Student: A phenylalanine sits on a strand of our target, in a site that mixes greasy and acidic side chains. The target is a MoaF-like domain-containing protein from Glycomyces, and the binder is a helical miniprotein of 84 residues.

Target: MSDFAFAGKVFEIRLDNGVVFRNTYGPGGDKLRYEMIDGATEGGSGTVDLYVGEVAEGVYLVGWNEESGTAVTQVMDFNTKRITAFFSLDEDGGRTGEVHDGTFQEVI

Starting binder: MKYSSEEYQKFFEELEELIIIISTLIIEAEATDDPEEKKKLKKEARKYVKKGKGVAQLAKGNPEAQEYLNAVQKARFALIFMNN

Computed backbone of the complex, before any changes:
């Protein structure tokens, strides 16, 4: 089991635009299985390899690449249970980026 | 507020219709096995998402607009993270 605070745990991530994800982190802290929940469809899910750095005590930068060319970087702060996520997207024929703030809560 | 109550209601009715159209296209795209048809449906859904974002921006002066904007954004993210 990795020493990362998220390793081997499941979280609900609630973003400021209303999007909700359920994130299942592998015990090694290097894999993520995510799925969108609380939506009109059973859309978006995936399994990705993680790139992780602890940037302060209990604060993690967690990034991954999607095969589509989307890239996601999250800062998870376990001291406050706040998350900031950067999404790099290929949309409307161009590369764009957006930042969303949110909260995360462990699902037991 | 920038618009009358009646004008906001028309925006919200249009948003409800757009959300139905977008959701239908997403469901069809998820169900399709043909990569070219899936790509076409996703492109069409993105077109309606763009229109939905525009209408929701017009309605932003009314606090009720947030739920419609959230619904459009949920559909948009479903498209972004849809498996091929």
């Amino acid at each position: 089991m990795s020493d990362f605070a998220f390793a081997g745990k499941v979280f609900e991530i609630r973003l400021d635009n209303g999007v909700v994800f359920r994130n299942t982190y592998g015990p090694g802290g290097d894999k993520l299985r995510y799925e969108m929940i609380d939506g009109a469809t059973e859309g978006g899910s995936g399994t990705v390899d993680l790139y992780v750095g602890e940037v302060a005590e209990g604060v993690y930068l967690v990034g991954w690449n999607e095969e589509s060319g989307t890239a996601v970087t999250q800062v998870m702060d376990f001291n406050t249970k706040r998350i900031t996520a950067f999404f790099s997207l290929d949309e409307d024929g161009g590369r764009t980026g957006e930042v969303h703030d949110g909260t995360f809560q462990e699902v037991i | 507020m920038k618009y009358s109550s009646e004008e906001y209601q028309k925006f919200f009715e249009e948003l409800e219709e757009l959300i139905i159209i977008i959701s239908t296209l997403i469901i069809e795209a998820e169900a399709t096995d043909d990569p070219e048809e899936k790509k076409k449906l996703k492109k069409e859904a993105r077109k309606y998402v763009k229109k939905g974002k525009g209408v929701a921006q017009l309605a932003k002066g009314n606090p009720e607009a947030q739920e419609y904007l959230n619904a459009v954004q949920k559909a948009r993210f479903a498209l972004i993270f849809m498996n091929n």

Tutor: That phenylalanine is the target's F21. Every structure and binding effect we discuss is inferred by computation, not observed in an experiment.

Student: The binder's F77, on helix 3, rests against target V19, F21, M36 and F87. Any binding benefit from F77Y?

Tutor: None. It's a predicted liability. Tyrosine keeps those contacts and adds hydrogen bonds to target E98 and H100, but other contacts go, including binder K74's salt bridge to target D38. Accommodating the hydroxyl may cost more than its bonds repay.

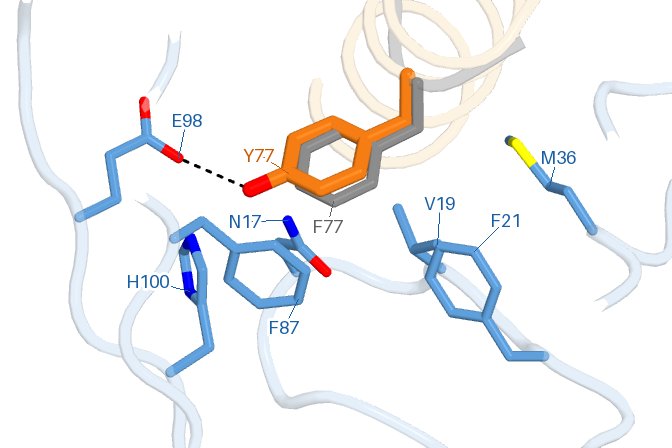
F77Y, with the old side chain gray, the new one orange, and target residues including F21, E98 and H100 blue. Each close-up shows one of several predicted models, with close polar atoms joined by dashes; the description keeps to bonds found in a majority of the models.

Student: Binder R76 forms salt bridges with target E91 and E98. How would binding shift with R76N?

Tutor: It would likely weaken. Asparagine manages only a hydrogen bond to E98, and the binder shifts position. New salt bridges elsewhere apparently cannot make up for losing a long, positive side chain between two glutamates.

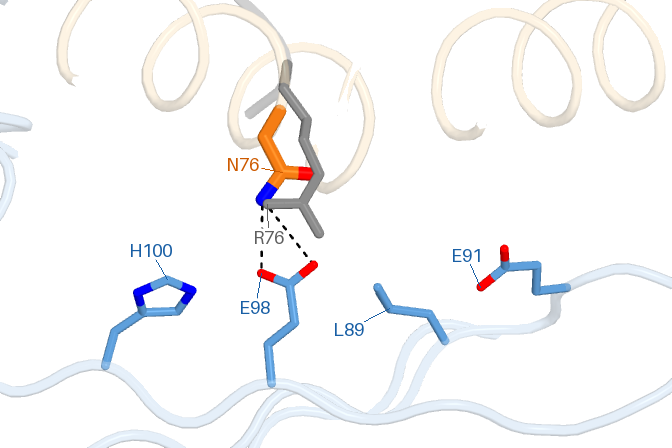
R76N beside target L89, E91, E98 and H100.

Student: Also on helix 3, N70 touches target N17. Would N70F hurt how the binder sticks?

Tutor: No, it's predicted to help, actually, and this mutant becomes the running best. The ring lies against both N17 and G18 of the target. Glycine has no side chain, so it probably leaves backbone exposed for a flat ring to cover.

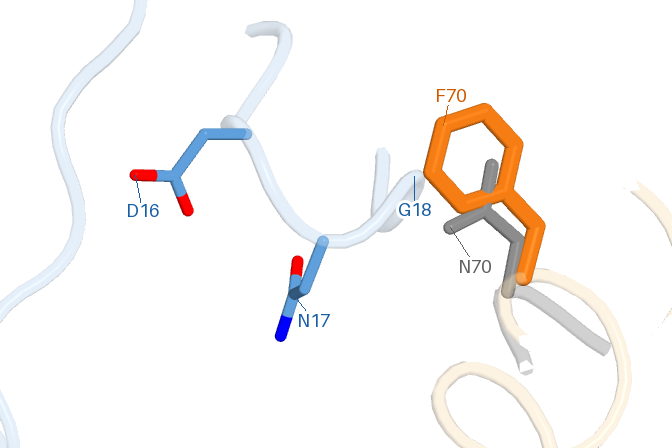
N70F beside target D16, N17 and G18.

Student: Is binding impaired by F77N, which replaces the binder ring nestled among target V19, F21, M36 and F87?

Tutor: Yes, severely impaired in the prediction. No reliable bound arrangement emerges, so there are no new contacts to interpret. A small polar amide presumably leaves that hydrophobic patch unfilled.

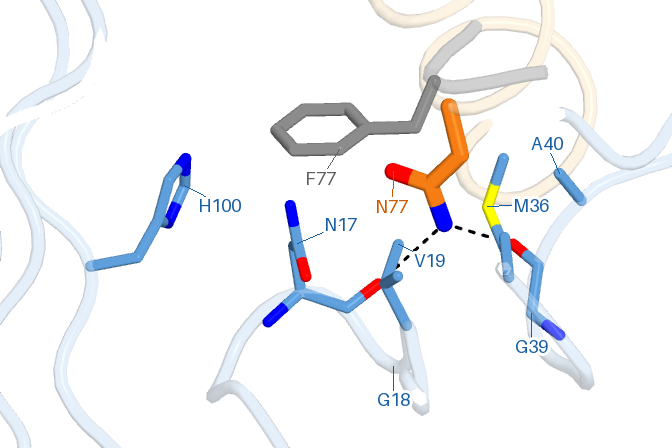
F77N with target residues including V19, M36 and H100.

Student: Binder R46, on helix 2, grazes target D92, while F70 covers target N17 and G18. Any benefit from R46K together with F70Y?

Tutor: No predicted benefit, no harm, so neither is kept. K46 has no lasting contact, and Y70 covers the same residues as phenylalanine. That suggests either ring serves, though the two replacements aren't separated here.

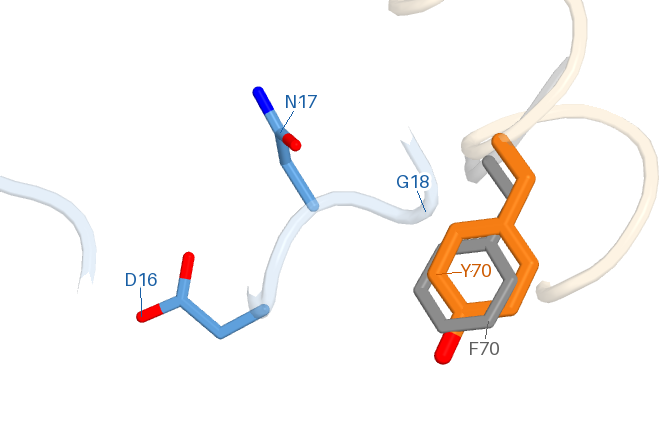
F70Y beside target D16, N17 and G18.

Student: How would binding shift if the binder took on F70S alone, at that same spot over target N17 and G18?

Tutor: It would probably weaken. Serine only brushes those residues, which supports the idea that this position needs a broad surface. F70 stays.

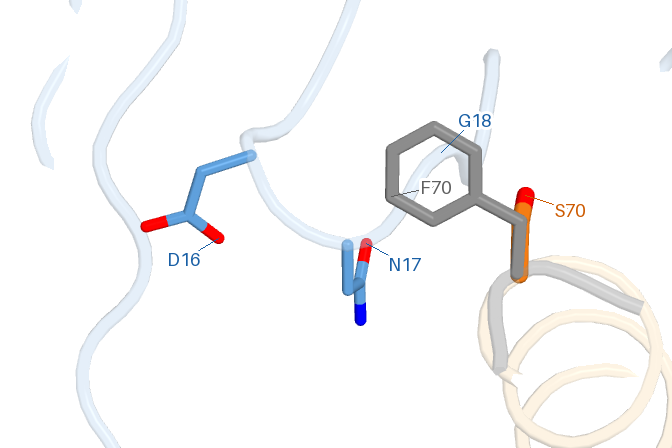
F70S beside target D16, N17 and G18.

Student: Binder E30, on helix 1, skims target T41, E42 and G43. Would it hurt to combine E30R with F70L, replacing the ring on target N17 and G18?

Tutor: Yes, it's predicted to hurt. R30 leans on target E42 and hydrogen-bonds to its backbone. L70 reaches N17 but not G18, and binder Q73 loses its contact with N17. Poorer coverage there is a plausible cause, but either replacement could be responsible.

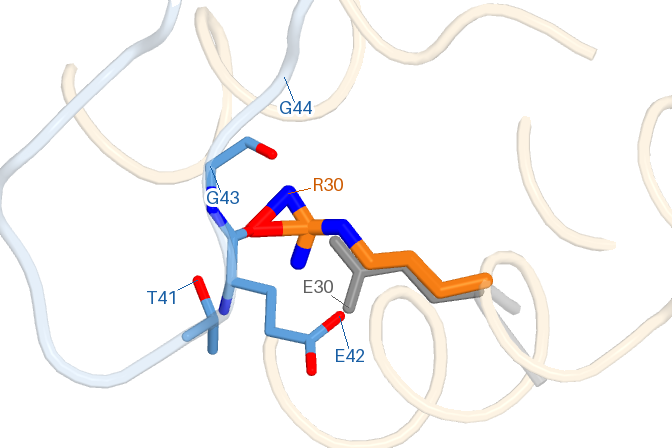
E30R beside target T41, E42, G43 and G44.

Student: Near the end of helix 3, F81 contacts target F21, Y34, E66, T70, V72 and F87. Is binding impaired by F81L?

Tutor: No, predicted binding is about preserved, though the running best keeps F81. Leucine touches target F21, G44 and T70, while binder F77 and I80 adjust their contacts. A branched hydrophobic side chain may fit well enough when its neighbours settle around it.

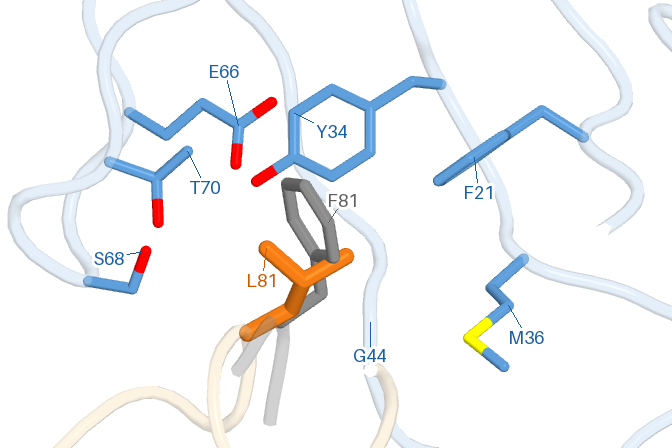
F81L among target residues including F21, Y34, G44 and T70.

Student: Binder Q73, on helix 3, lies against target N17. Any binding benefit from Q73E?

Tutor: Yes, a predicted benefit, and it joins N70F in the running best. Glutamate keeps the contact and adds a hydrogen bond to N17. A carboxylate is a good acceptor, which seems to outweigh the like charge of target E98 nearby.

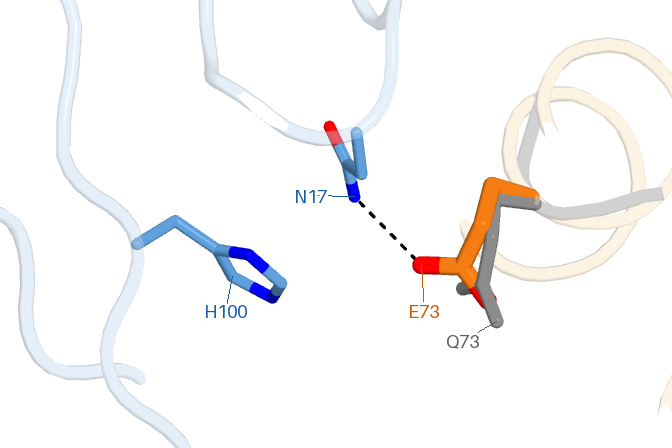
Q73E beside target N17 and H100.

Student: Binder F81 now sits among target F21, Y34, E66, V72 and F87. How would binding shift with F81R?

Tutor: It's expected to weaken. Arginine still touches F21 and Y34 and forms a salt bridge with E66, but gives up V72 and F87. The charge pair probably doesn't repay the cost of putting a charge in largely hydrophobic surroundings.

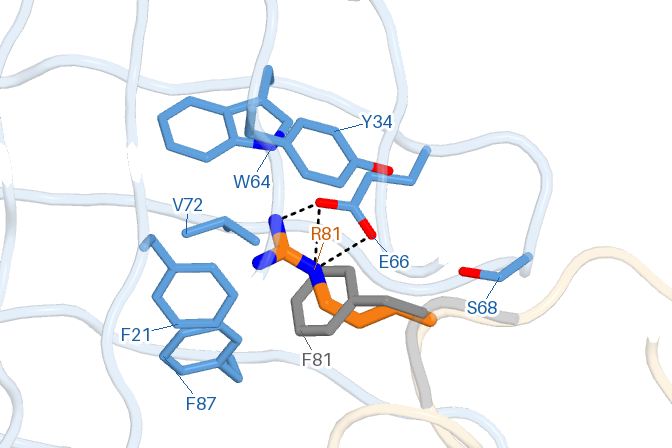
F81R among target residues including F21, Y34 and E66.

Student: Would F81M, replacing the same ring in the same pocket, hurt how the binder sticks?

Tutor: Yes, it's predicted to hurt. Of the ring's target partners, methionine retains only F21 and Y34. Since leucine is tolerated despite also losing contacts, shape or methionine's flexibility may matter; the contacts don't settle it.

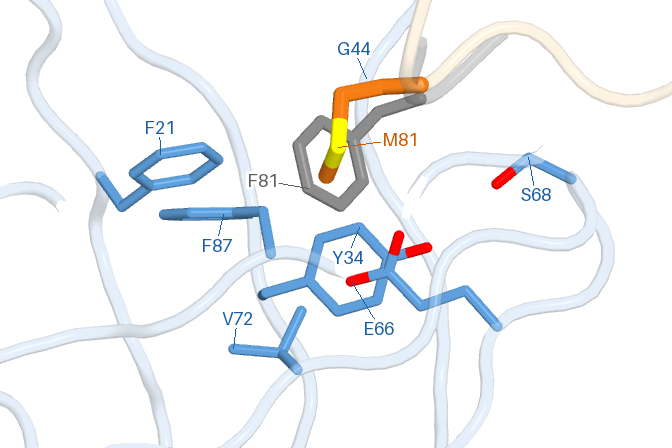
F81M among target residues including F21, Y34, V72 and F87.

Student: Back to binder F77, against target V19, F21, M36 and F87. Is binding impaired by F77Q?

Tutor: Yes, modelled binding is greatly impaired. As with asparagine, the binder cannot be placed on the target with confidence. A longer amide is apparently no substitute for the nonpolar ring.

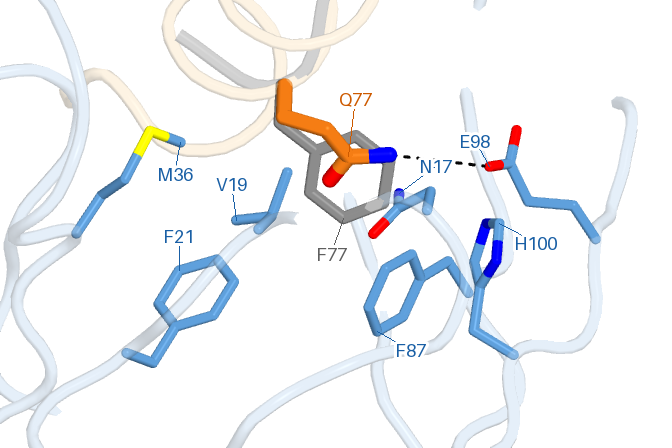
F77Q with target residues including V19, F21, M36 and F87.

Student: Binder I27, on helix 1, touches target T41, while L69, on helix 3, has no consistent target contact. Any benefit from I27L plus L69M?

Tutor: Neither benefit nor harm is predicted, and the running best stands. Neither new side chain holds a contact with the target, which suggests that touching T41 contributes little.

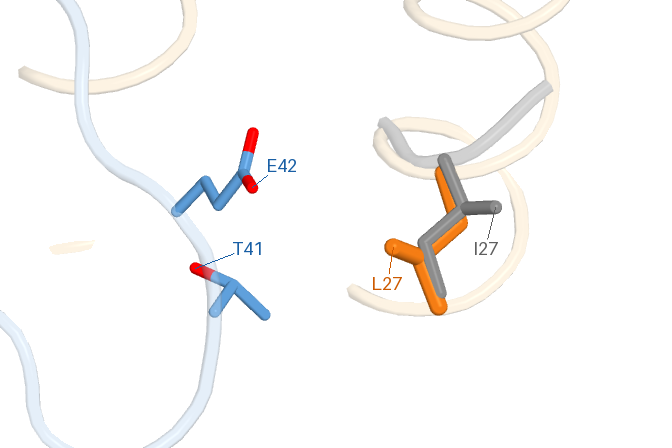
I27L beside target T41 and E42.

Student: Binder E73 rests on target N17 and hydrogen-bonds to it. How would binding shift with E73Y?

Tutor: It would likely weaken a great deal. Tyrosine still touches N17, but without the hydrogen bond, and binder F81 loses target V72. The missing bond and added bulk may both contribute, despite a new salt bridge from binder R46 to target E91.

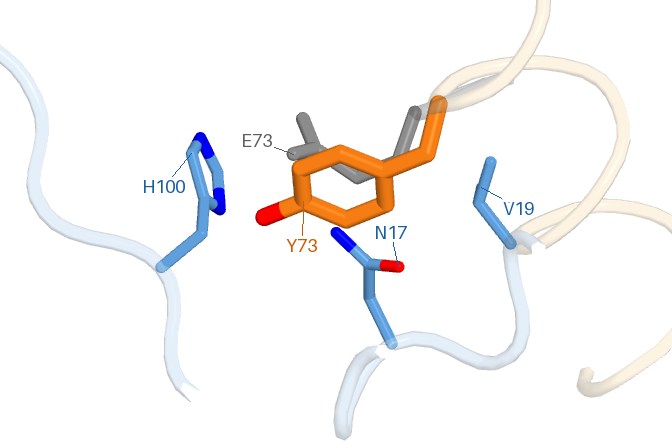
E73Y beside target N17, V19 and H100.

Student: Binder K39, on helix 2, has no stable target contact, and N83, in the tail loop, grazes target S45. Would K39E with N83P hurt?

Tutor: No, the pair is predicted to help, and both enter the running best. E39 makes no lasting contact and P83 only brushes target G44 and S45. However, binder F81 gains a backbone-to-backbone hydrogen bond with S45 and a contact with target T70. Proline may steady the tail, but neither replacement can take the credit alone.

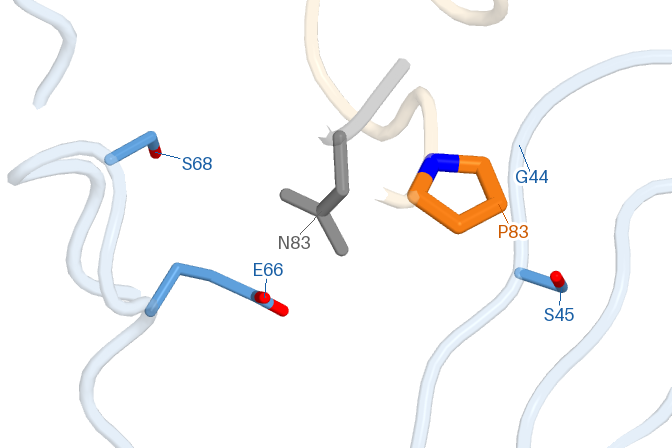
N83P beside target G44, S45, E66 and S68.

Student: Is binding impaired by E73L, replacing the binder glutamate that hydrogen-bonds to target N17?

Tutor: Yes, predicted binding is badly impaired. Leucine touches N17, but its side chain cannot hydrogen-bond, and binder F81 loses its backbone bond to target S45. Glutamine, tyrosine and leucine all touch N17 and all trail glutamate, so contact alone seems insufficient.

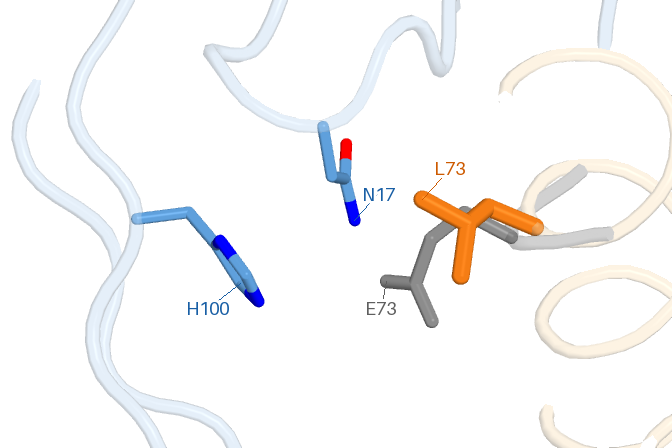
E73L beside target N17 and H100.

Student: Which design ranks best overall?

Tutor: The one carrying K39E, N70F, Q73E and N83P. Its predicted binding is far better than the starting binder's, and its interface is modelled with confidence.

Best design: MKYSSEEYQKFFEELEELIIIISTLIIEAEATDDPEEKEKLKKEARKYVKKGKGVAQLAKGNPEAQEYLFAVEKARFALIFMPN

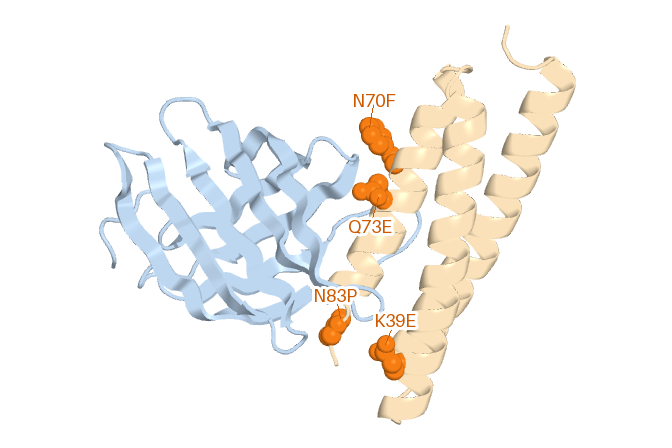
The whole final complex, with the target pale blue, the binder pale orange, and side chains that differ from the start as orange spheres.

Student: So what does this target want from a binder?

Tutor: The predictions favor an interface carried by helix 3, with a hydrophobic centre. Binder position 77 wants phenylalanine against target V19, F21, M36 and F87. Position 81 suits phenylalanine beside target F21 and Y34, and tolerates leucine. Position 70 favors an aromatic ring over target N17 and G18.

Around that centre, they favor binder E73 hydrogen-bonding to target N17, and binder R76 pairing with target E91 and E98. Binder K74 and R46 also pair with target D38 and D92, respectively, though their individual worth is unclear. Binder E39 and P83 are favored as a pair.

They argue most strongly against amides at binder position 77 and leucine or tyrosine at 73. They also disfavor tyrosine at 77, serine at 70, asparagine at 76, and arginine or methionine at 81. In the hydrophobic centre, an extra side-chain hydrogen bond or salt bridge appears to be a poor trade for a well-fitted nonpolar ring.